User: The target is a CENP-V/GFA domain-containing protein from leotiomyceta.

Target sequence: MSSYNGACHCGATEWTATLEKDTSSHILCHCNTCKILSGGAYTLNQIIPKDSLKITKGGDALKNYTYKGDSGKPVHCYYCPECTTHVYHHQTALGEDKIVLRTGLLADGRKNFEPAAEIYGKDRLSWEKEVAHTFEVLPPQ

Starting nanobody, numbered sequentially: QVQLQESGGGLVQAGGSLRLSCAASGSIKSLYFMGWYRQAPGKQREFVAISLLLQTFYAGSVKGRFTISRDNAKNTVYLQMNSLEPEDTAVYYCNVFKKKPAYWGQGTQVTVSA

This is the structural model for those sequences.
Amino acid sequence: MSSYNGACHCGATEWTATLEKDTSSHILCHCNTCKILSGGAYTLNQIIPKDSLKITKGGDALKNYTYKGDSGKPVHCYYCPECTTHVYHHQTALGEDKIVLRTGLLADGRKNFEPAAEIYGKDRLSWEKEVAHTFEVLPPQ
Amino acid sequence: QVQLQESGGGLVQAGGSLRLSCAASGSIKSLYFMGWYRQAPGKQREFVAISLLLQTFYAGSVKGRFTISRDNAKNTVYLQMNSLEPEDTAVYYCNVFKKKPAYWGQGTQVTVSA
Repeated sequence: MSSYNGACHCGATEWTATLEKDTSSHILCHCNTCKILSGGAYTLNQIIPKDSLKITKGGDALKNYTYKGDSGKPVHCYYCPECTTHVYHHQTALGEDKIVLRTGLLADGRKNFEPAAEIYGKDRLSWEKEVAHTFEVLPPQ
Repeated sequence: QVQLQESGGGLVQAGGSLRLSCAASGSIKSLYFMGWYRQAPGKQREFVAISLLLQTFYAGSVKGRFTISRDNAKNTVYLQMNSLEPEDTAVYYCNVFKKKPAYWGQGTQVTVSA
């Protein structure tokens, strides 16, 4: 297990995430919601146990935006109220004990993690190249 | 390149158990993905159980009955199948990879009699 530090853009929110060293990597999500929320072509993520994430600064001030995922179940997006950086999402379809962590926000993770998989490949933009094994949607649950 | 050999299939009565094994020709410790899929006659191949970055996901029809696991020392992936039903009858395939997919194995037949 290895510990990785994250911070929002303005520094008001800080966290640590504990990941297995051999599988510290990015899952690329191409879904349209990720594109809309980020303004990017995809987001960098990992699904981890909720208890592997610790908000070390600013946790009481996090704001929530909720929408319905493809399953019809809520997705809770937790973000910094000052700079709007999304820290993690709780996709309730994954169960109460798992979260989606933004691995692109981890200090040593953004540059150093390699792509492990791509999800929602059906929504990948036509000019992008595949960089890891692609699932058309999420791995089924 | 990783080569895979499935084993452990067979004929079993409903309610019984089997454990499938998938022996890999190389180390599985650092692999990002391990998965079991199945294909019944005349049907499309479907996922059964997968592990992506150590998080496991199960098809709804097998959740609570099947468990995916691995033994890094033996370079083997397992599927423990409990409370088998006739609807579980299929050829079961494993697939593992880090980034590039490994070849699929030949599959192992599981037949569950009423």

Reply: All structures and changes in binding here are computed, and none is confirmed by measurement.

User: The binder's L53, in CDR2, sits against the target's T23, I27, Q46 and A116. How is binding affected by L53I?

Reply: Very negatively, in the prediction. The mutant has no reliable bound position. Isoleucine is just as hydrophobic but branches nearer the backbone, so this site probably depends on leucine's shape. The starting design remains the baseline.

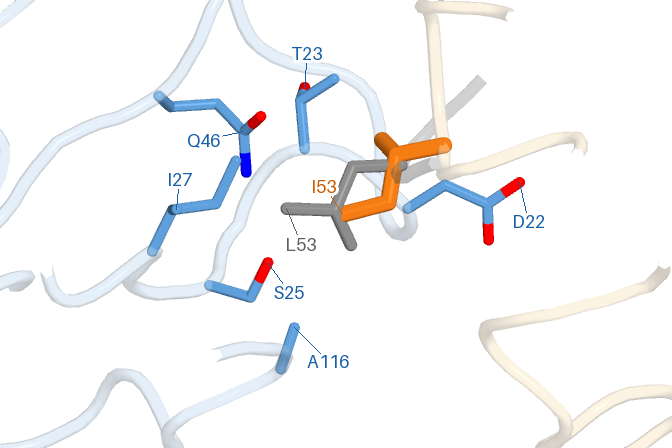
L53I beside target T23, I27, Q46 and A116, with the old side chain gray, the new one orange and target residues blue. Only one of the repeated predictions is pictured each time, with dashes for its possible hydrogen bonds; the text goes by what most predictions agree on, which may be fewer bonds.

User: F33, in the binder's CDR1, rests on target F135. Is F33L a favourable change?

Reply: No, it is predicted to be unfavourable and is dropped. The binding arrangement becomes uncertain, perhaps because leucine fits poorly in the space the ring occupies.

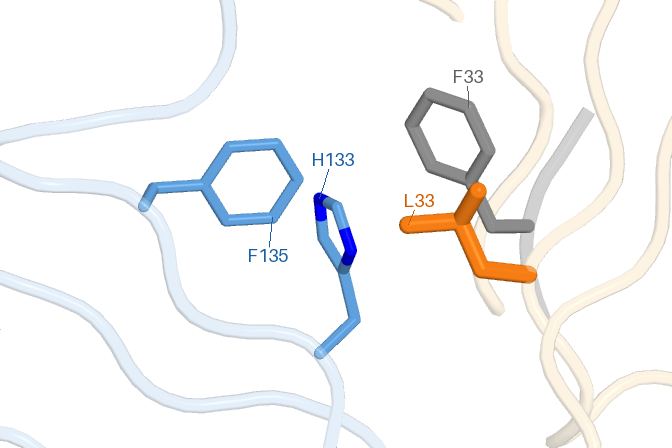
F33L near target H133 and F135.

User: Binder K29, in CDR1, only grazes target D22. What happens if we go with K29D?

Reply: Predicted binding gets much weaker, so the baseline stays. No dependable complex emerges. The edit puts a negative charge beside an aspartate, and repulsion is a likely cause.

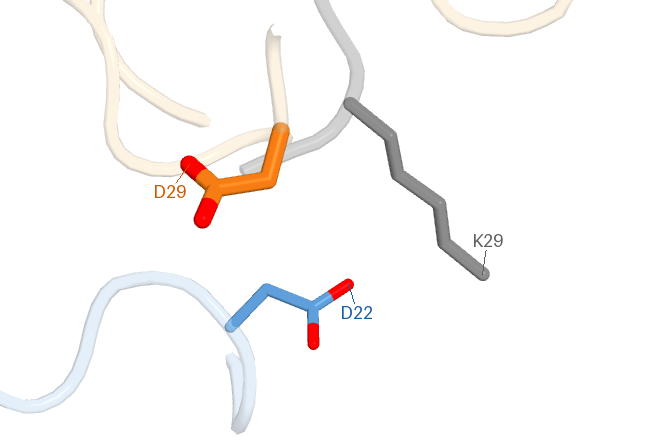
K29D near target D22, with the mutant laid onto the earlier design's pose.

User: Y32, in the binder's CDR1, hydrogen-bonds to target E114 and lies against it and A116. Is this binder improved by Y32T?

Reply: It appears not; modelled binding worsens sharply, and the edit is discarded. The mutant cannot be placed with confidence. Threonine keeps a hydroxyl but is probably too short to cover the surface the ring reaches.

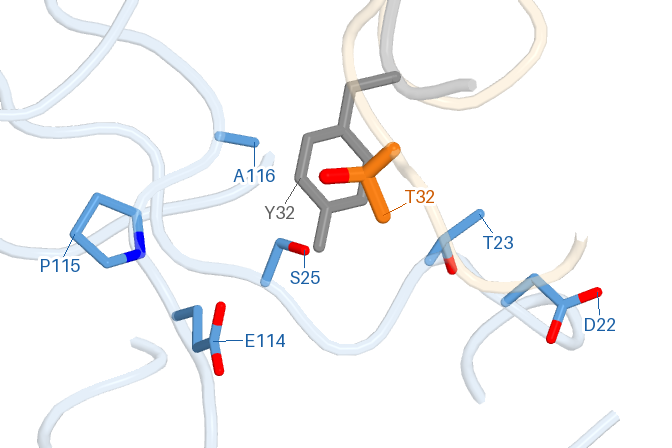
Y32T with target E114, P115 and A116.

User: Binder L52 contacts target I27 and A117, and F57, also in CDR2, contacts I47 and P139. K99, in CDR3, has a salt bridge to target E114 and a backbone hydrogen bond with H133. How is binding affected by L52V/F57K/K99Y?

Reply: The predicted effect is strongly negative, and the baseline holds. There is no trustworthy pose. Shrinking one hydrophobic side chain, charging another and removing a salt bridge could each contribute, but their effects cannot be separated.

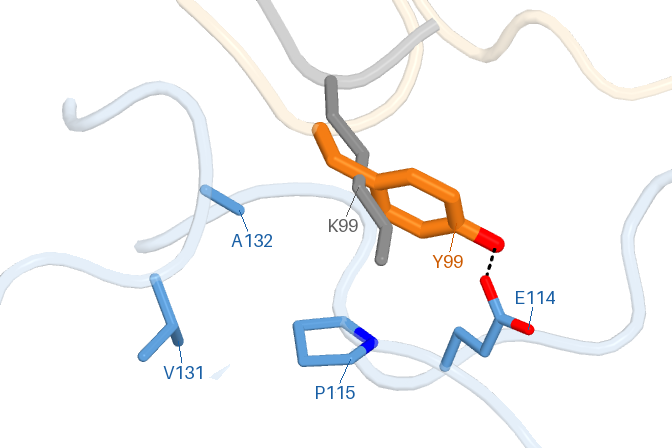
K99Y near target E114, P115, V131 and A132.

User: In the binder's CDR1, S30 brushes target D22, Y32 meets E114 and A116, and F33 meets F135. Could you say whether S30G/Y32I/F33Y is favourable?

Reply: No, it is computed to be highly unfavourable and is set aside. The bound position is again unresolved. Losing the ring at 32 may hurt, as with Y32T, though a more flexible loop or the added hydroxyl at 33 could too.

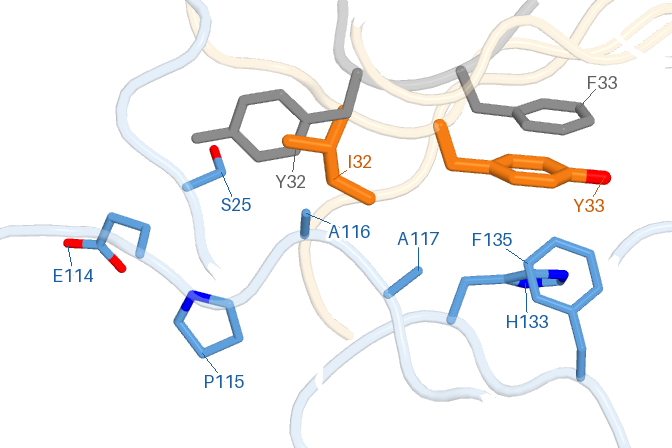
Y32I/F33Y near target E114, A116, H133 and F135.

User: What happens if binder F33, which touches target F135, gets the edit F33I?

Reply: Predicted binding improves, and this mutant becomes the baseline. I33 touches both H133 and F135. Two binder framework residues join in: F47 meets target Q141, and N72 hydrogen-bonds to D22. Binder I50 also gains P140, while F57 loses target I47 and K99 loses its salt bridge to E114.

Since leucine fares worse here, the gain probably comes from shape. Branching near the backbone may let the binder settle differently across the surface.

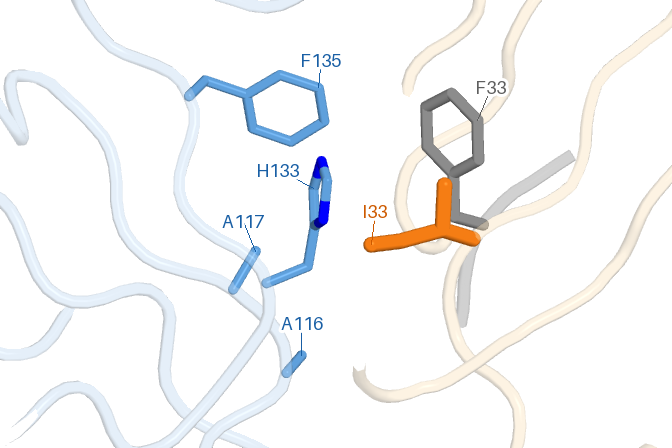
F33I with target A117, H133 and F135.

User: In this baseline, binder K29 lies against target D22. In CDR3, binder K98 forms a salt bridge with E114, and K99 touches A132. Is the binder improved by K29T/K98R/K99G?

Reply: It appears not; predicted binding worsens, so the F33I design stays. Neither T29 nor R98 holds a consistent contact, and G99 only skims A132 and H133, although binder L53 picks up T23. The loosened CDR3 contacts may be responsible, but no edit is isolated.

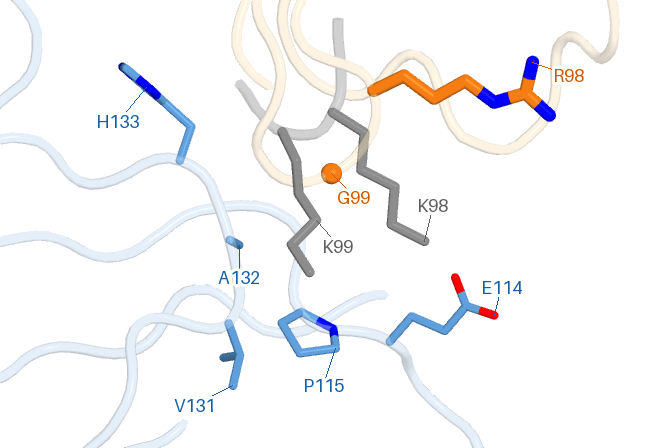
K98R/K99G near target E114, A132 and H133.

User: Binder Q55, in CDR2, rests on target I47 and hydrogen-bonds to its backbone and to the target's K98. How is binding affected by Q55L?

Reply: Negatively, according to the prediction, so Q55 stays. Leucine still touches I47 but makes neither hydrogen bond. Binder L53 trades Q46 and A116 for D22, L54 gains P49, and K29 loses D22. The glutamine's amide probably helps hold the loop in place.

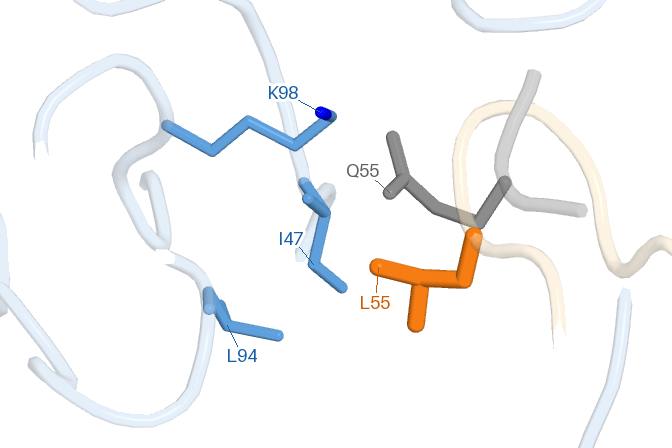
Q55L with target I47, L94 and K98.

User: Binder L52 nestles against target I27 and A117. Is L52E a favourable change?

Reply: No, it is expected to be very unfavourable and is not kept. No convincing complex forms in the model. A carboxylate would likely give up its surrounding water among these nonpolar residues without finding a partner.

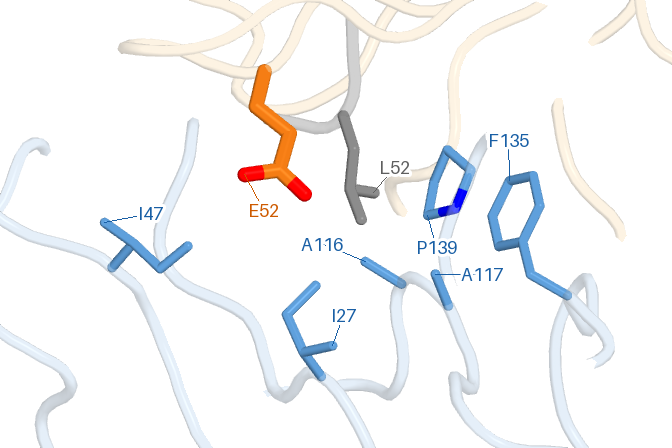
L52E among target I27, A117, F135 and P139.

User: Binder K29 touches target D22. In CDR3, K100 has a salt bridge to E130, and P101 has no lasting contact. What happens if we go with K29T/K100T/P101A?

Reply: Predicted binding improves greatly, making this the new baseline. T29 keeps the D22 contact, T100 lies along E130, V131 and A132, and A101 makes no consistent contact. Binder K99 lets go of A132 and regains its backbone hydrogen bond with H133.

A shorter side chain at 100 and the removal of proline may let CDR3 lie closer to the target. No single edit can take the credit, and K29T also appears in a mutant that fares worse.

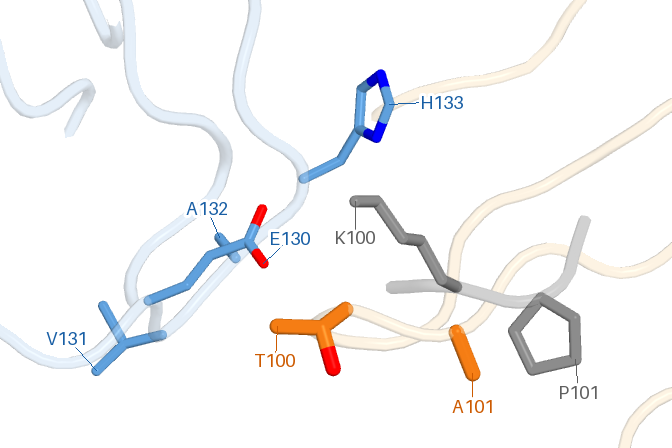
K100T/P101A beside target E130, V131, A132 and H133.

User: In the binder's CDR2, L54 contacts target E20 and T23, F57 contacts P139, and Y58 just reaches Q141. Is this binder improved by L54S/F57H/Y58L?

Reply: It appears not; predicted binding hardly changes, and the baseline stands. S54 keeps only E20, H57 brushes P139, P140 and Q141, and L58 still grazes Q141. These positions seem fairly tolerant, though opposing effects could be cancelling.

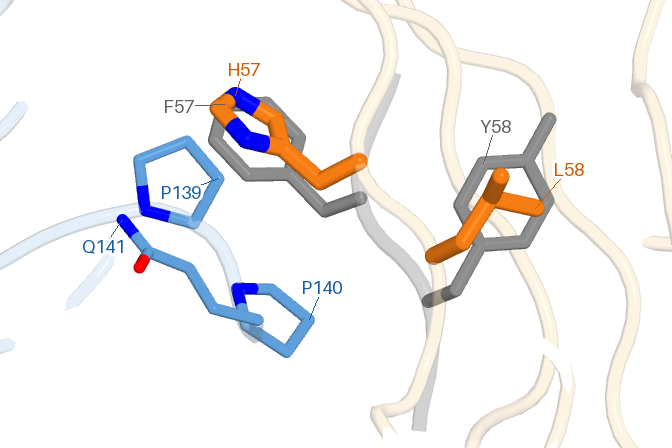
F57H/Y58L near target P139, P140 and Q141.

User: Binder L52 still sits against target I27 and A117. How is binding affected by L52F?

Reply: Negatively, in the model, so leucine stays. F52 keeps both contacts and adds P139, while binder Y32 gains D22 and F57 gains P140. However, T29 loses D22, I33 loses A117 and L53 loses Q46. The ring suits the nonpolar surroundings, but its bulk probably displaces its neighbours.

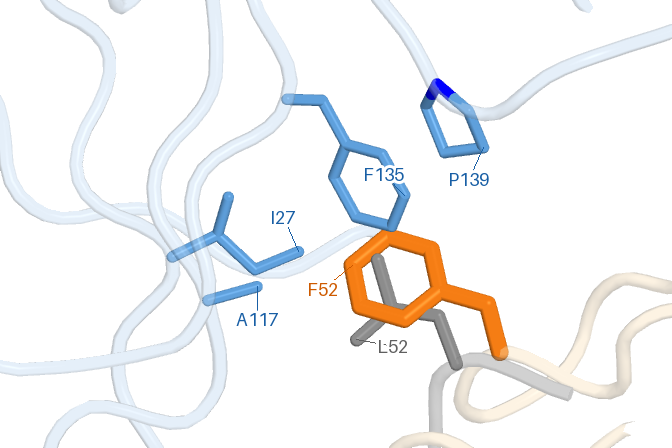
L52F with target I27, A117, F135 and P139.

User: Binder A59, in CDR2, makes only glancing contact with target Q141. Could you say whether A59R is favourable?

Reply: It is predicted to be neutral and is not carried forward. R59 finds no stable partner, and binder I50 loses F135. The arginine probably points into solvent at the interface's edge.

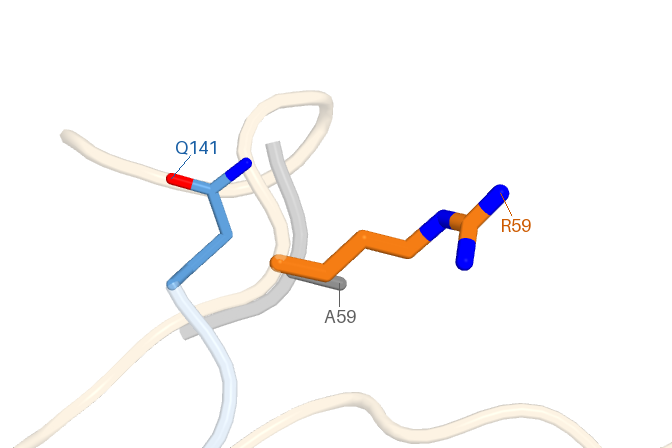
A59R near target Q141.

User: Binder Y32 now lies against target S25 and A116, L54 against E20 and T23, and F97, in CDR3, against H133. What happens if we go with Y32M/L54G/F97R?

Reply: Predicted binding gets far weaker, and the baseline is unchanged. M32 and G54 hold no regular contacts, while R97 touches H133 and hydrogen-bonds to it. Binder S30 gains contact with D22 and hydrogen bonds to the backbone of D22 and T23, but T29 and N72 lose D22, and I33 loses A117. Losing Y32 is a plausible cause, given Y32T, although the other edits may share the blame.

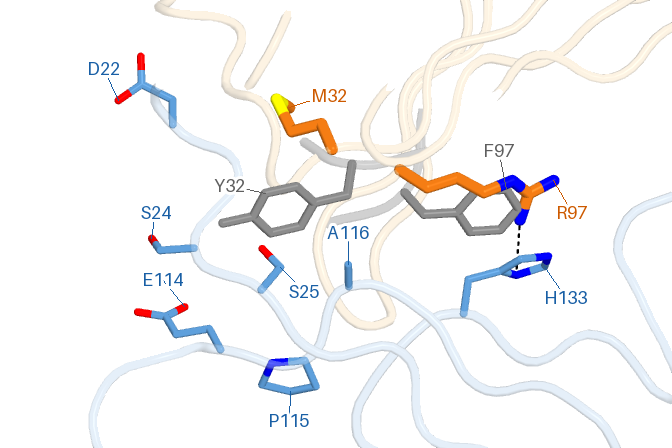
Y32M/F97R with target S25, E114, A116 and H133.

User: Which design is best overall, and what does this target want from a binder?

Reply: The best carries K29T/F33I/K100T/P101A. It has a confidently modelled interface and is predicted to bind far better than the starting design.

Final sequence: QVQLQESGGGLVQAGGSLRLSCAASGSITSLYIMGWYRQAPGKQREFVAISLLLQTFYAGSVKGRFTISRDNAKNTVYLQMNSLEPEDTAVYYCNVFKKTAAYWGQGTQVTVSA

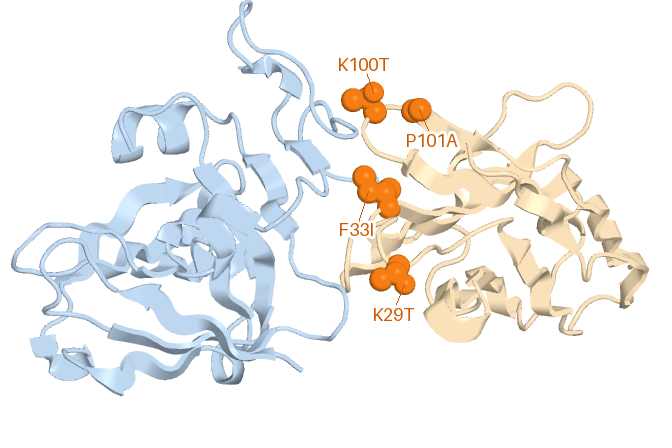
The whole final complex, with the target pale blue, the binder pale orange and side chains that differ from the start as orange spheres.

The predictions favour a closely fitted hydrophobic centre: binder L52 and L53 against target I27, A116 and A117, and I33 against A117, H133 and F135. Shape matters, with leucine preferred to isoleucine at 53 and the reverse at 33. They also favour tyrosine at binder 32, over target S25 and A116, since every mutant replacing it does far worse, and glutamine at 55, hydrogen-bonding to the target's K98.

Around this centre, the favoured CDR3 has F97 against target H133, the K99 backbone bonded to H133, and T100 along E130 to A132. T100 is supported only together with T29 and A101. From the framework, binder N72 bonds to target D22 and F47 meets P140 and Q141, with CDR2's I50 against F135 and P140. Binder positions 54 and 57 to 59 accept some substitutions with little predicted change.

The predictions argue against a negative charge at binder 29, beside target D22, against an acidic or bulky residue at 52, and against giving up the polar side chain at 55.